# Side-chain swaps in a nanobody against ClpS

The target is the ATP-dependent Clp protease adapter protein ClpS from Pseudomonadota.

Target sequence: MADRPGDDDGDAGVKLDTKPKTKRPPLYKVMILNDDYTPMEFVVHVLERFFGLSHAQAFEIMLTVHKKGLAVVGVFSFEVAETKVTQVMDFARRHQHPLQCTMEKE

Starting nanobody, numbered sequentially rather than by an antibody scheme: QVQLQESGGGLVQAGGSLRLSCTTSGFTFSSALMSWFRQAPGEEREFVGRILVRDGSLRYADSVKGRFTISRDNAKNTFYLQMNSLKTEDTAVYYCAAISLKTLEQYWGQGTQVTVSS

The predicted pose of the binder on its target:
């Protein structure tokens, strides 16, 4: 996995002490994309199963996907995000749905 | 500032072909979801197809599958719609749209008219 240290932008703020700012590993947003063929219930199920969302949260995200064309469904480390994308894509394919999932660095 | 400019529309005979272009600037093209939509008079705007630019993943509406092809040229920040075997039902204003995956903002072009005569 590539090491991505670019999230510490040198923001020293107004502070004069030498304590470093807390470094955070790069995070990746995982997104699902709209299509006209994947049933809404399947999208909600995917969100509940793979992202641990409540039914209400999953339904709201499904509506966002429908209205906006995509939605962020979670933010994770690189390896977790990659695993989530693979799991969703494999699950959708096995159920013969074209649901698409992708990730982008935050 | 973000700009999307469609071109390539016009009048064409049924069975013919046209290629639409969407030239973009002001956002990171490689991190975009690019889409074509169309709207006929008196109808709602209809999804035509899309590409996830980074990996080339494609989706098309059923009404255009097998006849329309989406592509892009990353060096030119340009997004294309090749329309073959055109039908009178394809007559519409065609819109280029972009969603930046970095900002999640959505942008629209002004549209280009495609008219298919029989």

All structures and binding outcomes described here are computed, not measured.

## Round 1: L52H

Binder L52, in CDR2, rests against target T102, and this round replaces it with histidine. The calculation strongly disfavors the swap, so the starting sequence remains the working design. No reliable bound pose emerges. A polar, flat ring is probably a poor substitute for leucine's branched hydrocarbon against the threonine.

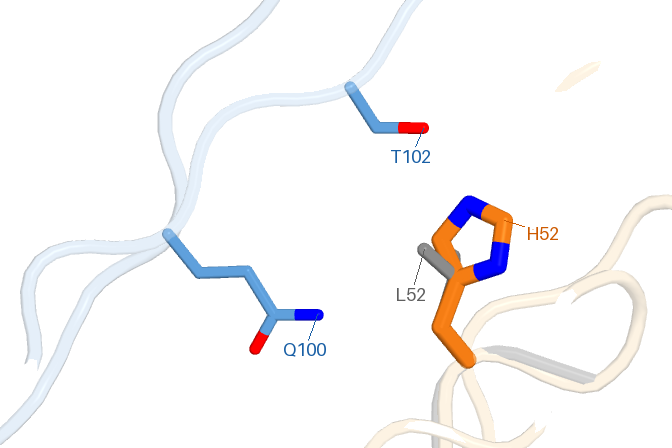
L52H laid onto the earlier design's pose, with the old side chain gray, the new one orange, and target Q100 and T102 blue. These views use one predicted model apiece and draw its polar contacts as dashes; only those that persist from model to model count as bonds in the text.

## Round 2: L101T

In CDR3, binder L101 lies against target M31 and E104, while its backbone hydrogen-bonds to target K29. With threonine here, the nanobody is a far poorer predicted binder, and the swap is dropped. The variant cannot be placed on the target with confidence. Shorter and more polar, threonine likely fails to cover the surface that leucine does.

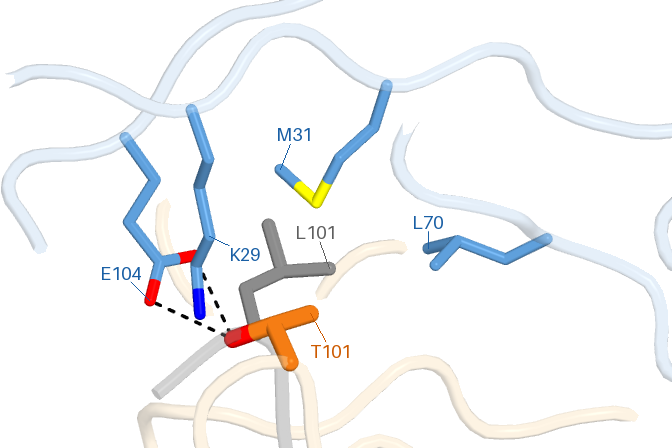
L101T with target K29, M31, L70 and E104.

## Round 3: R59W

Tryptophan replaces binder R59, a CDR2 residue that touches target P98 and hydrogen-bonds to its backbone. The modelled interface deteriorates, and the working design is unchanged. The new pose is too uncertain to read, but a broad, rigid indole may be hard to accommodate beside this target loop.

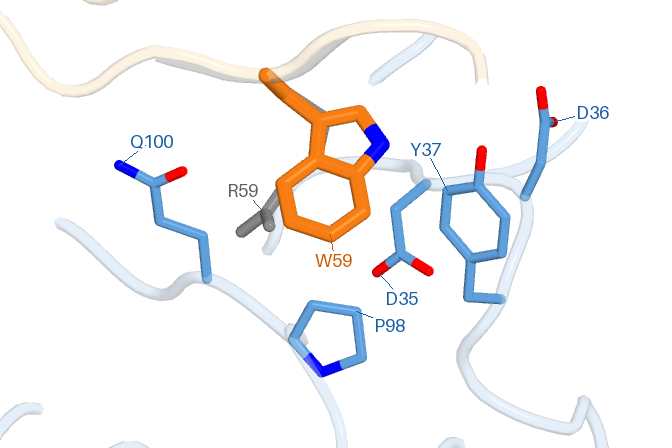
R59W overlaid on the earlier pose, near target D35, D36, Y37, P98 and Q100.

## Round 4: L52F

Binder L52, the CDR2 neighbour of target T102, now becomes phenylalanine. Predicted binding falls sharply, and leucine stays. There is no trustworthy structure of the complex to inspect. Since a nonpolar ring fares badly just as histidine does, shape or bulk seems a likelier problem than polarity alone.

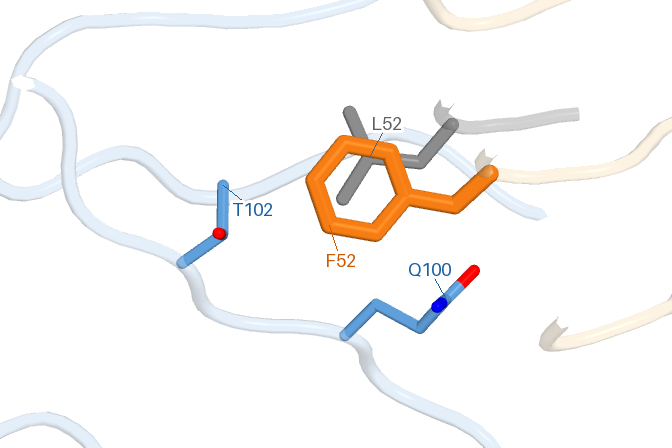
L52F beside target Q100 and T102.

## Round 5: L101G

Glycine removes the side chain with which binder L101 meets target M31 and E104. This swap is heavily disfavored by the calculation and is set aside. No dependable pose is found. Glycine could still make the backbone bond to target K29, so the likely costs are lost packing and a floppier CDR3.

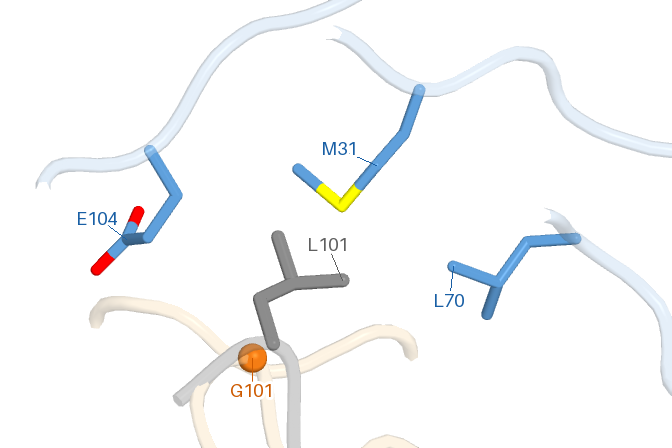
L101G superimposed on the earlier pose, with target M31, L70 and E104.

## Round 6: D55E

Binder D55, in CDR2, has no lasting contact with the target, and glutamate lengthens it by a methylene while preserving its charge. The modelled interface improves, and D55E enters the working design. E55 hydrogen-bonds to target T102, presumably because its carboxylate can now reach that far. Nearby, binder L52 gains packing against target L33 and Q100, and binder R59 against target D35.

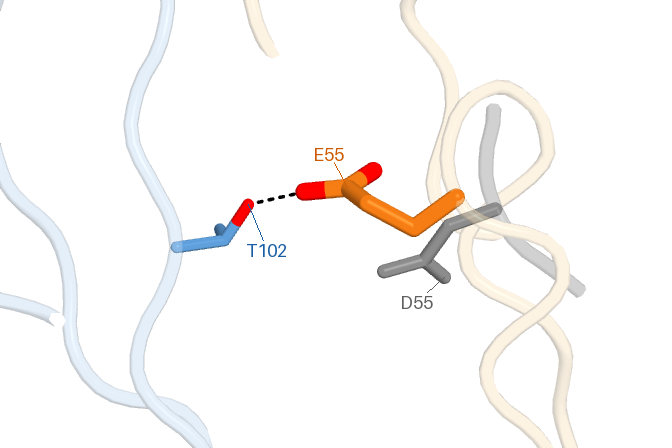
D55E next to target T102.

## Round 7: R54G

Binder R54, also in CDR2, forms a salt bridge with target E104. Swapping it for glycine gives a much poorer predicted binder, which is not kept. The variant has no well-defined position on the target. A plausible reason is that glycine gives up the ion pair without offering any polar side chain in return.

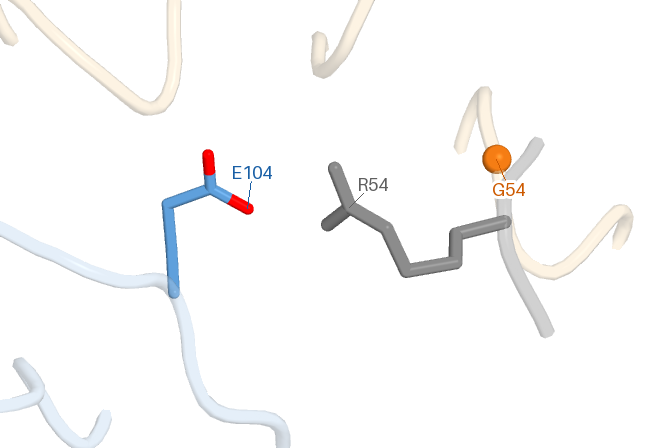
R54G with target E104.

## Round 8: L101K

Lysine takes the place of binder L101, which sits against target M31 and E104. The modelled interface deteriorates severely, so leucine is retained. No convincing pose results. Although lysine could in principle pair with the glutamate, this result and those for threonine and glycine suggest that the site needs nonpolar bulk beside the methionine.

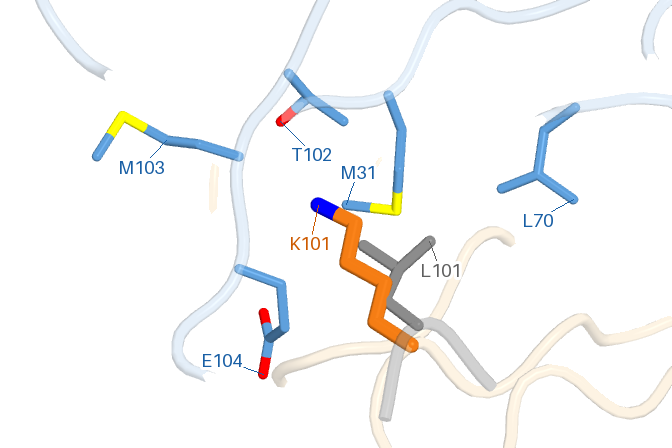
L101K laid onto the earlier pose, among target M31, L70, T102, M103 and E104.

## Round 9: L52F

Phenylalanine is tried at binder position 52 with E55 present, where the leucine contacts target L33, Q100 and T102. The calculation again strongly disfavors it, and L52 stays. The bound arrangement is unresolved, but the repeat suggests that D55E has made no extra room for a ring.

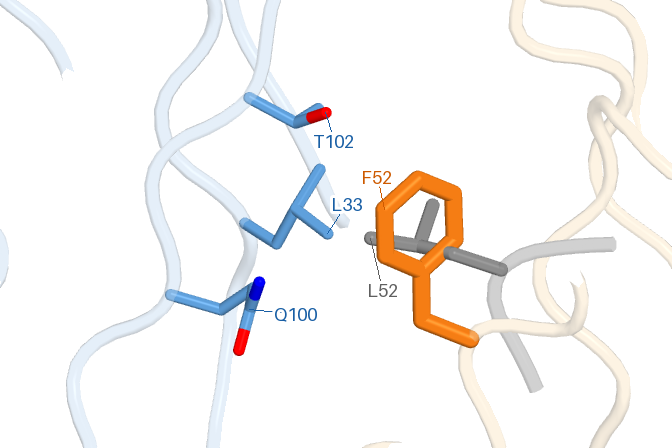
L52F with target L33, Q100 and T102.

## Round 10: R50E

Binder R50, in CDR2, lies along target L33 and hydrogen-bonds to the backbone of target N34. Glutamate reverses its charge. The result is a far poorer predicted binder, and the swap is discarded. No credible pose is obtained. Glutamate is shorter and cannot donate a hydrogen bond to a backbone carbonyl, so it probably fills neither of arginine's roles.

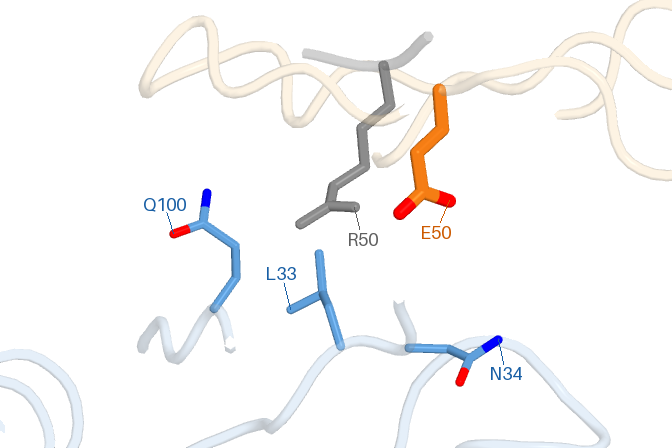
R50E near target L33, N34 and Q100.

## Round 11: R54H

Histidine replaces binder R54, the salt-bridge partner of target E104. Predicted binding is essentially unchanged, and the working design keeps arginine. H54 hydrogen-bonds to target T102 instead, while binder S57 loses its hydrogen bond to target Q100. The salt bridge thus appears replaceable if the side chain finds another polar partner on the same strand.

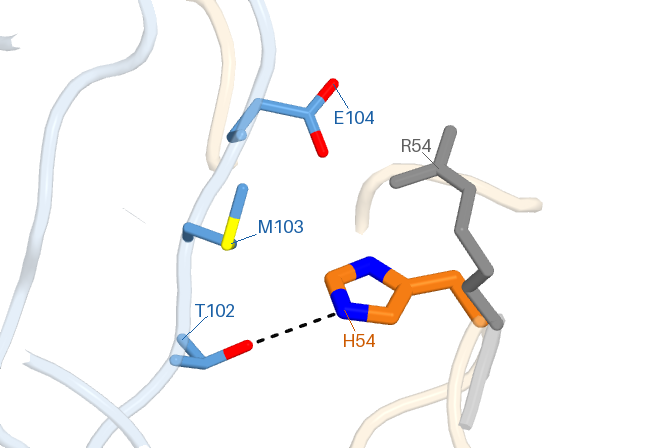
R54H alongside target T102, M103 and E104.

## Round 12: R59S

In the working design, binder R59 leans on target loop residues D35 and Y37, and here it is shortened to serine. The swap is favored by the calculation and carried forward. S59 makes no persistent target contact, and binder S57 loses its hydrogen bond to target Q100, so the contacts do not explain the gain. Taken with R59W, the result may mean that less bulk suits this position.

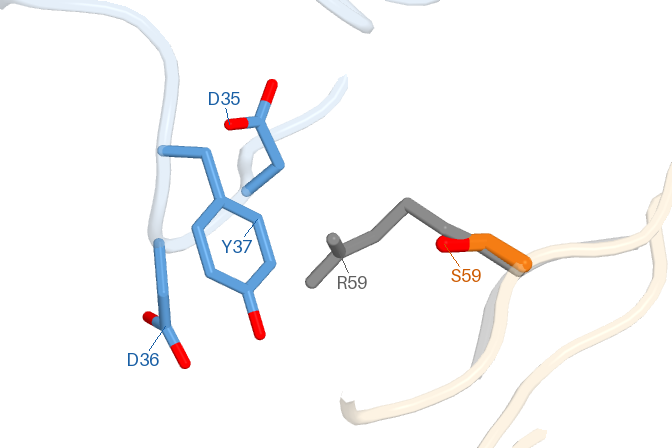
R59S with target D35, D36 and Y37.

## Round 13: S31R

Binder S31, in CDR1, hydrogen-bonds to target E104 and is swapped for arginine. The modelled interface deteriorates markedly, and serine is kept. R31 forms a salt bridge with target E104, but binder R54 loses its own, and binder R50 comes away from target L33. Binder S57 regains its bond to target Q100, and binder L104 meets target K29. The arginines at 31 and 54 may compete for the same glutamate, unsettling CDR2.

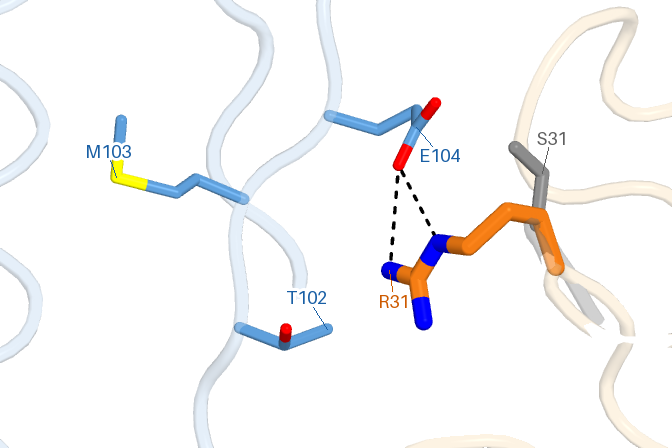
S31R beside target T102, M103 and E104.

## Round 14: Q106K

Binder Q106, in CDR3, has no stable contact with the target. Changing it to lysine yields a better predicted binder, which becomes the working design. K106 likewise makes no steady contact, leaving the improvement unexplained at that level. A longer-range electrostatic effect or a shift in loop conformation is possible.

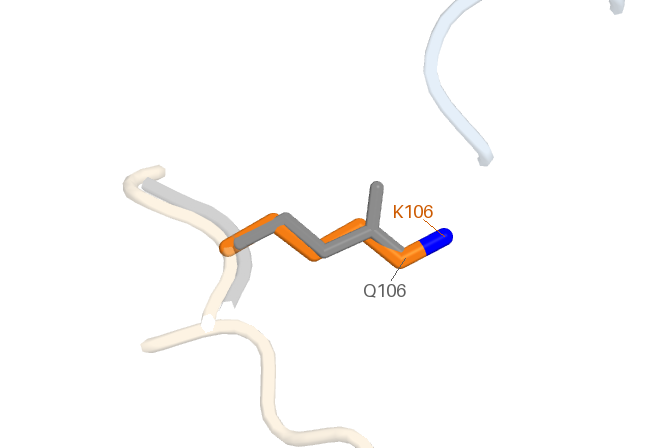
Q106K, with no target residue close enough to be drawn.

## Round 15: R54D

Aspartate is substituted for binder R54, which pairs with target E104. The calculation disfavors this swap by a wide margin, and arginine remains. The complex cannot be modelled reliably. A short acidic side chain would probably be repelled by target E104, and perhaps by neighbouring binder E55, a penalty that arginine and histidine avoid.

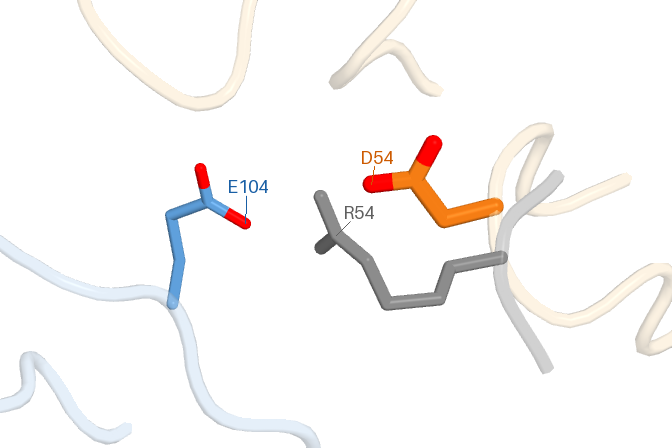
R54D next to target E104.

## Round 16: S31L

Leucine replaces binder S31, which hydrogen-bonds to target E104. Predicted binding is much weaker, so the swap is not adopted. L31 presses against that glutamate. Elsewhere, hydrogen bonds appear between binder R54 and the backbone of target M103, binder S57 and target Q100, and the backbone of binder Y60 and target Y37. These apparently do not offset placing hydrocarbon beside a carboxylate. Together with S31R, this suggests that the site prefers a small polar residue.

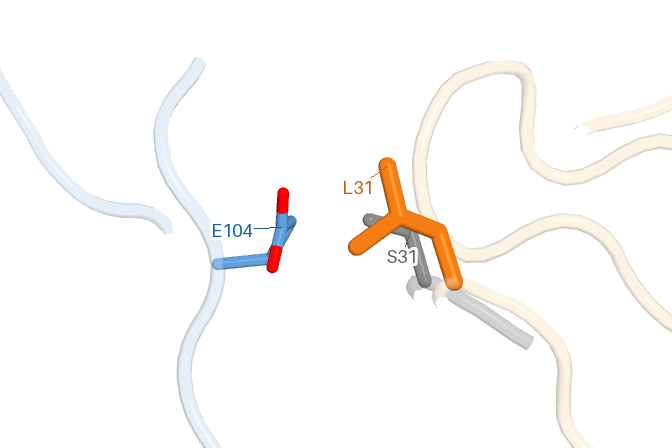
S31L with target E104.

## Round 17: E55N

Binder E55, hydrogen-bonded to target T102, becomes asparagine. The modelled interface deteriorates greatly, and glutamate stays. N55 loses that bond and only grazes target Q100. Asparagine is as short as the original aspartate, which supports the inference that reach matters, although the loss of charge may also contribute.

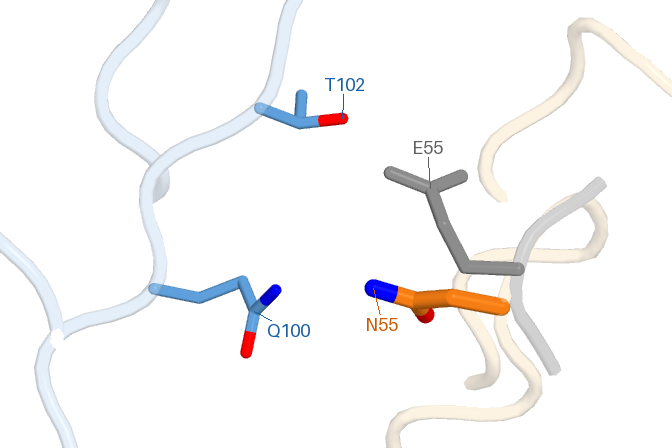
E55N near target Q100 and T102.

## Round 18: S57L

Binder S57, in CDR2, only brushes target Q100 in the working design and is swapped for leucine. The calculation favors the change, and it is kept. L57 itself makes only glancing contact with target Q100 and with M89 on a target helix. However, binder R50 and the backbone of binder L58 now hydrogen-bond to target Q100, while binder L52 no longer rests on it. The benefit is probably indirect, arising from a reseating of CDR2 around this glutamine.

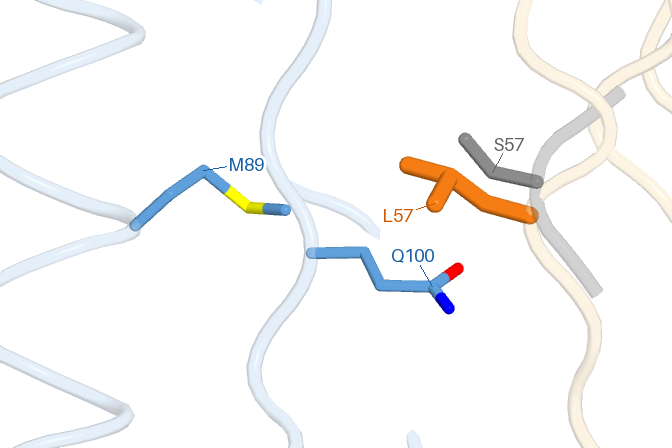
S57L with target M89 and Q100.

## The design with D55E, S57L, R59S and Q106K

The best design overall combines these four swaps. It is a far better predicted binder than the starting nanobody, and its interface is modelled with confidence.

Final sequence: QVQLQESGGGLVQAGGSLRLSCTTSGFTFSSALMSWFRQAPGEEREFVGRILVREGLLSYADSVKGRFTISRDNAKNTFYLQMNSLKTEDTAVYYCAAISLKTLEKYWGQGTQVTVSS

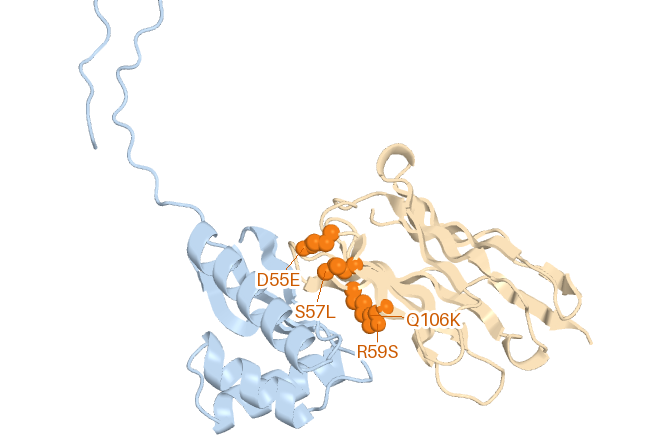
The whole final complex, with the target pale blue, the binder pale orange, and side chains that differ from the start as orange spheres.

The predictions favor a binder that engages the target strand carrying T102 and E104 with polar side chains of suitable length. On the binder, that means a small serine at 31, arginine at 54 (histidine does about as well), and a glutamate at 55 long enough to reach target T102. Binder R50 extends this network to target N34 and Q100.

Predicted packing depends on binder leucines at 52, against target L33 and T102, and at 101, against target M31 and E104. The CDR3 backbone also bonds to target K29. Binder L33, D62 and I99 contact target L33, Y37 and L70 respectively, but their preferences are untested. At the margins, the calculation favors leucine at binder position 57, serine at 59 and lysine at 106, although these have little or no direct contact.

The predictions argue against rings at binder position 52, small or charged replacements at 101, acids at 50 or 54, glycine at 54, shorter side chains at 55, and bulk at 31 or 59. They favor side chains that fit the existing network around target Q100, T102 and E104 over those that simply add contacts.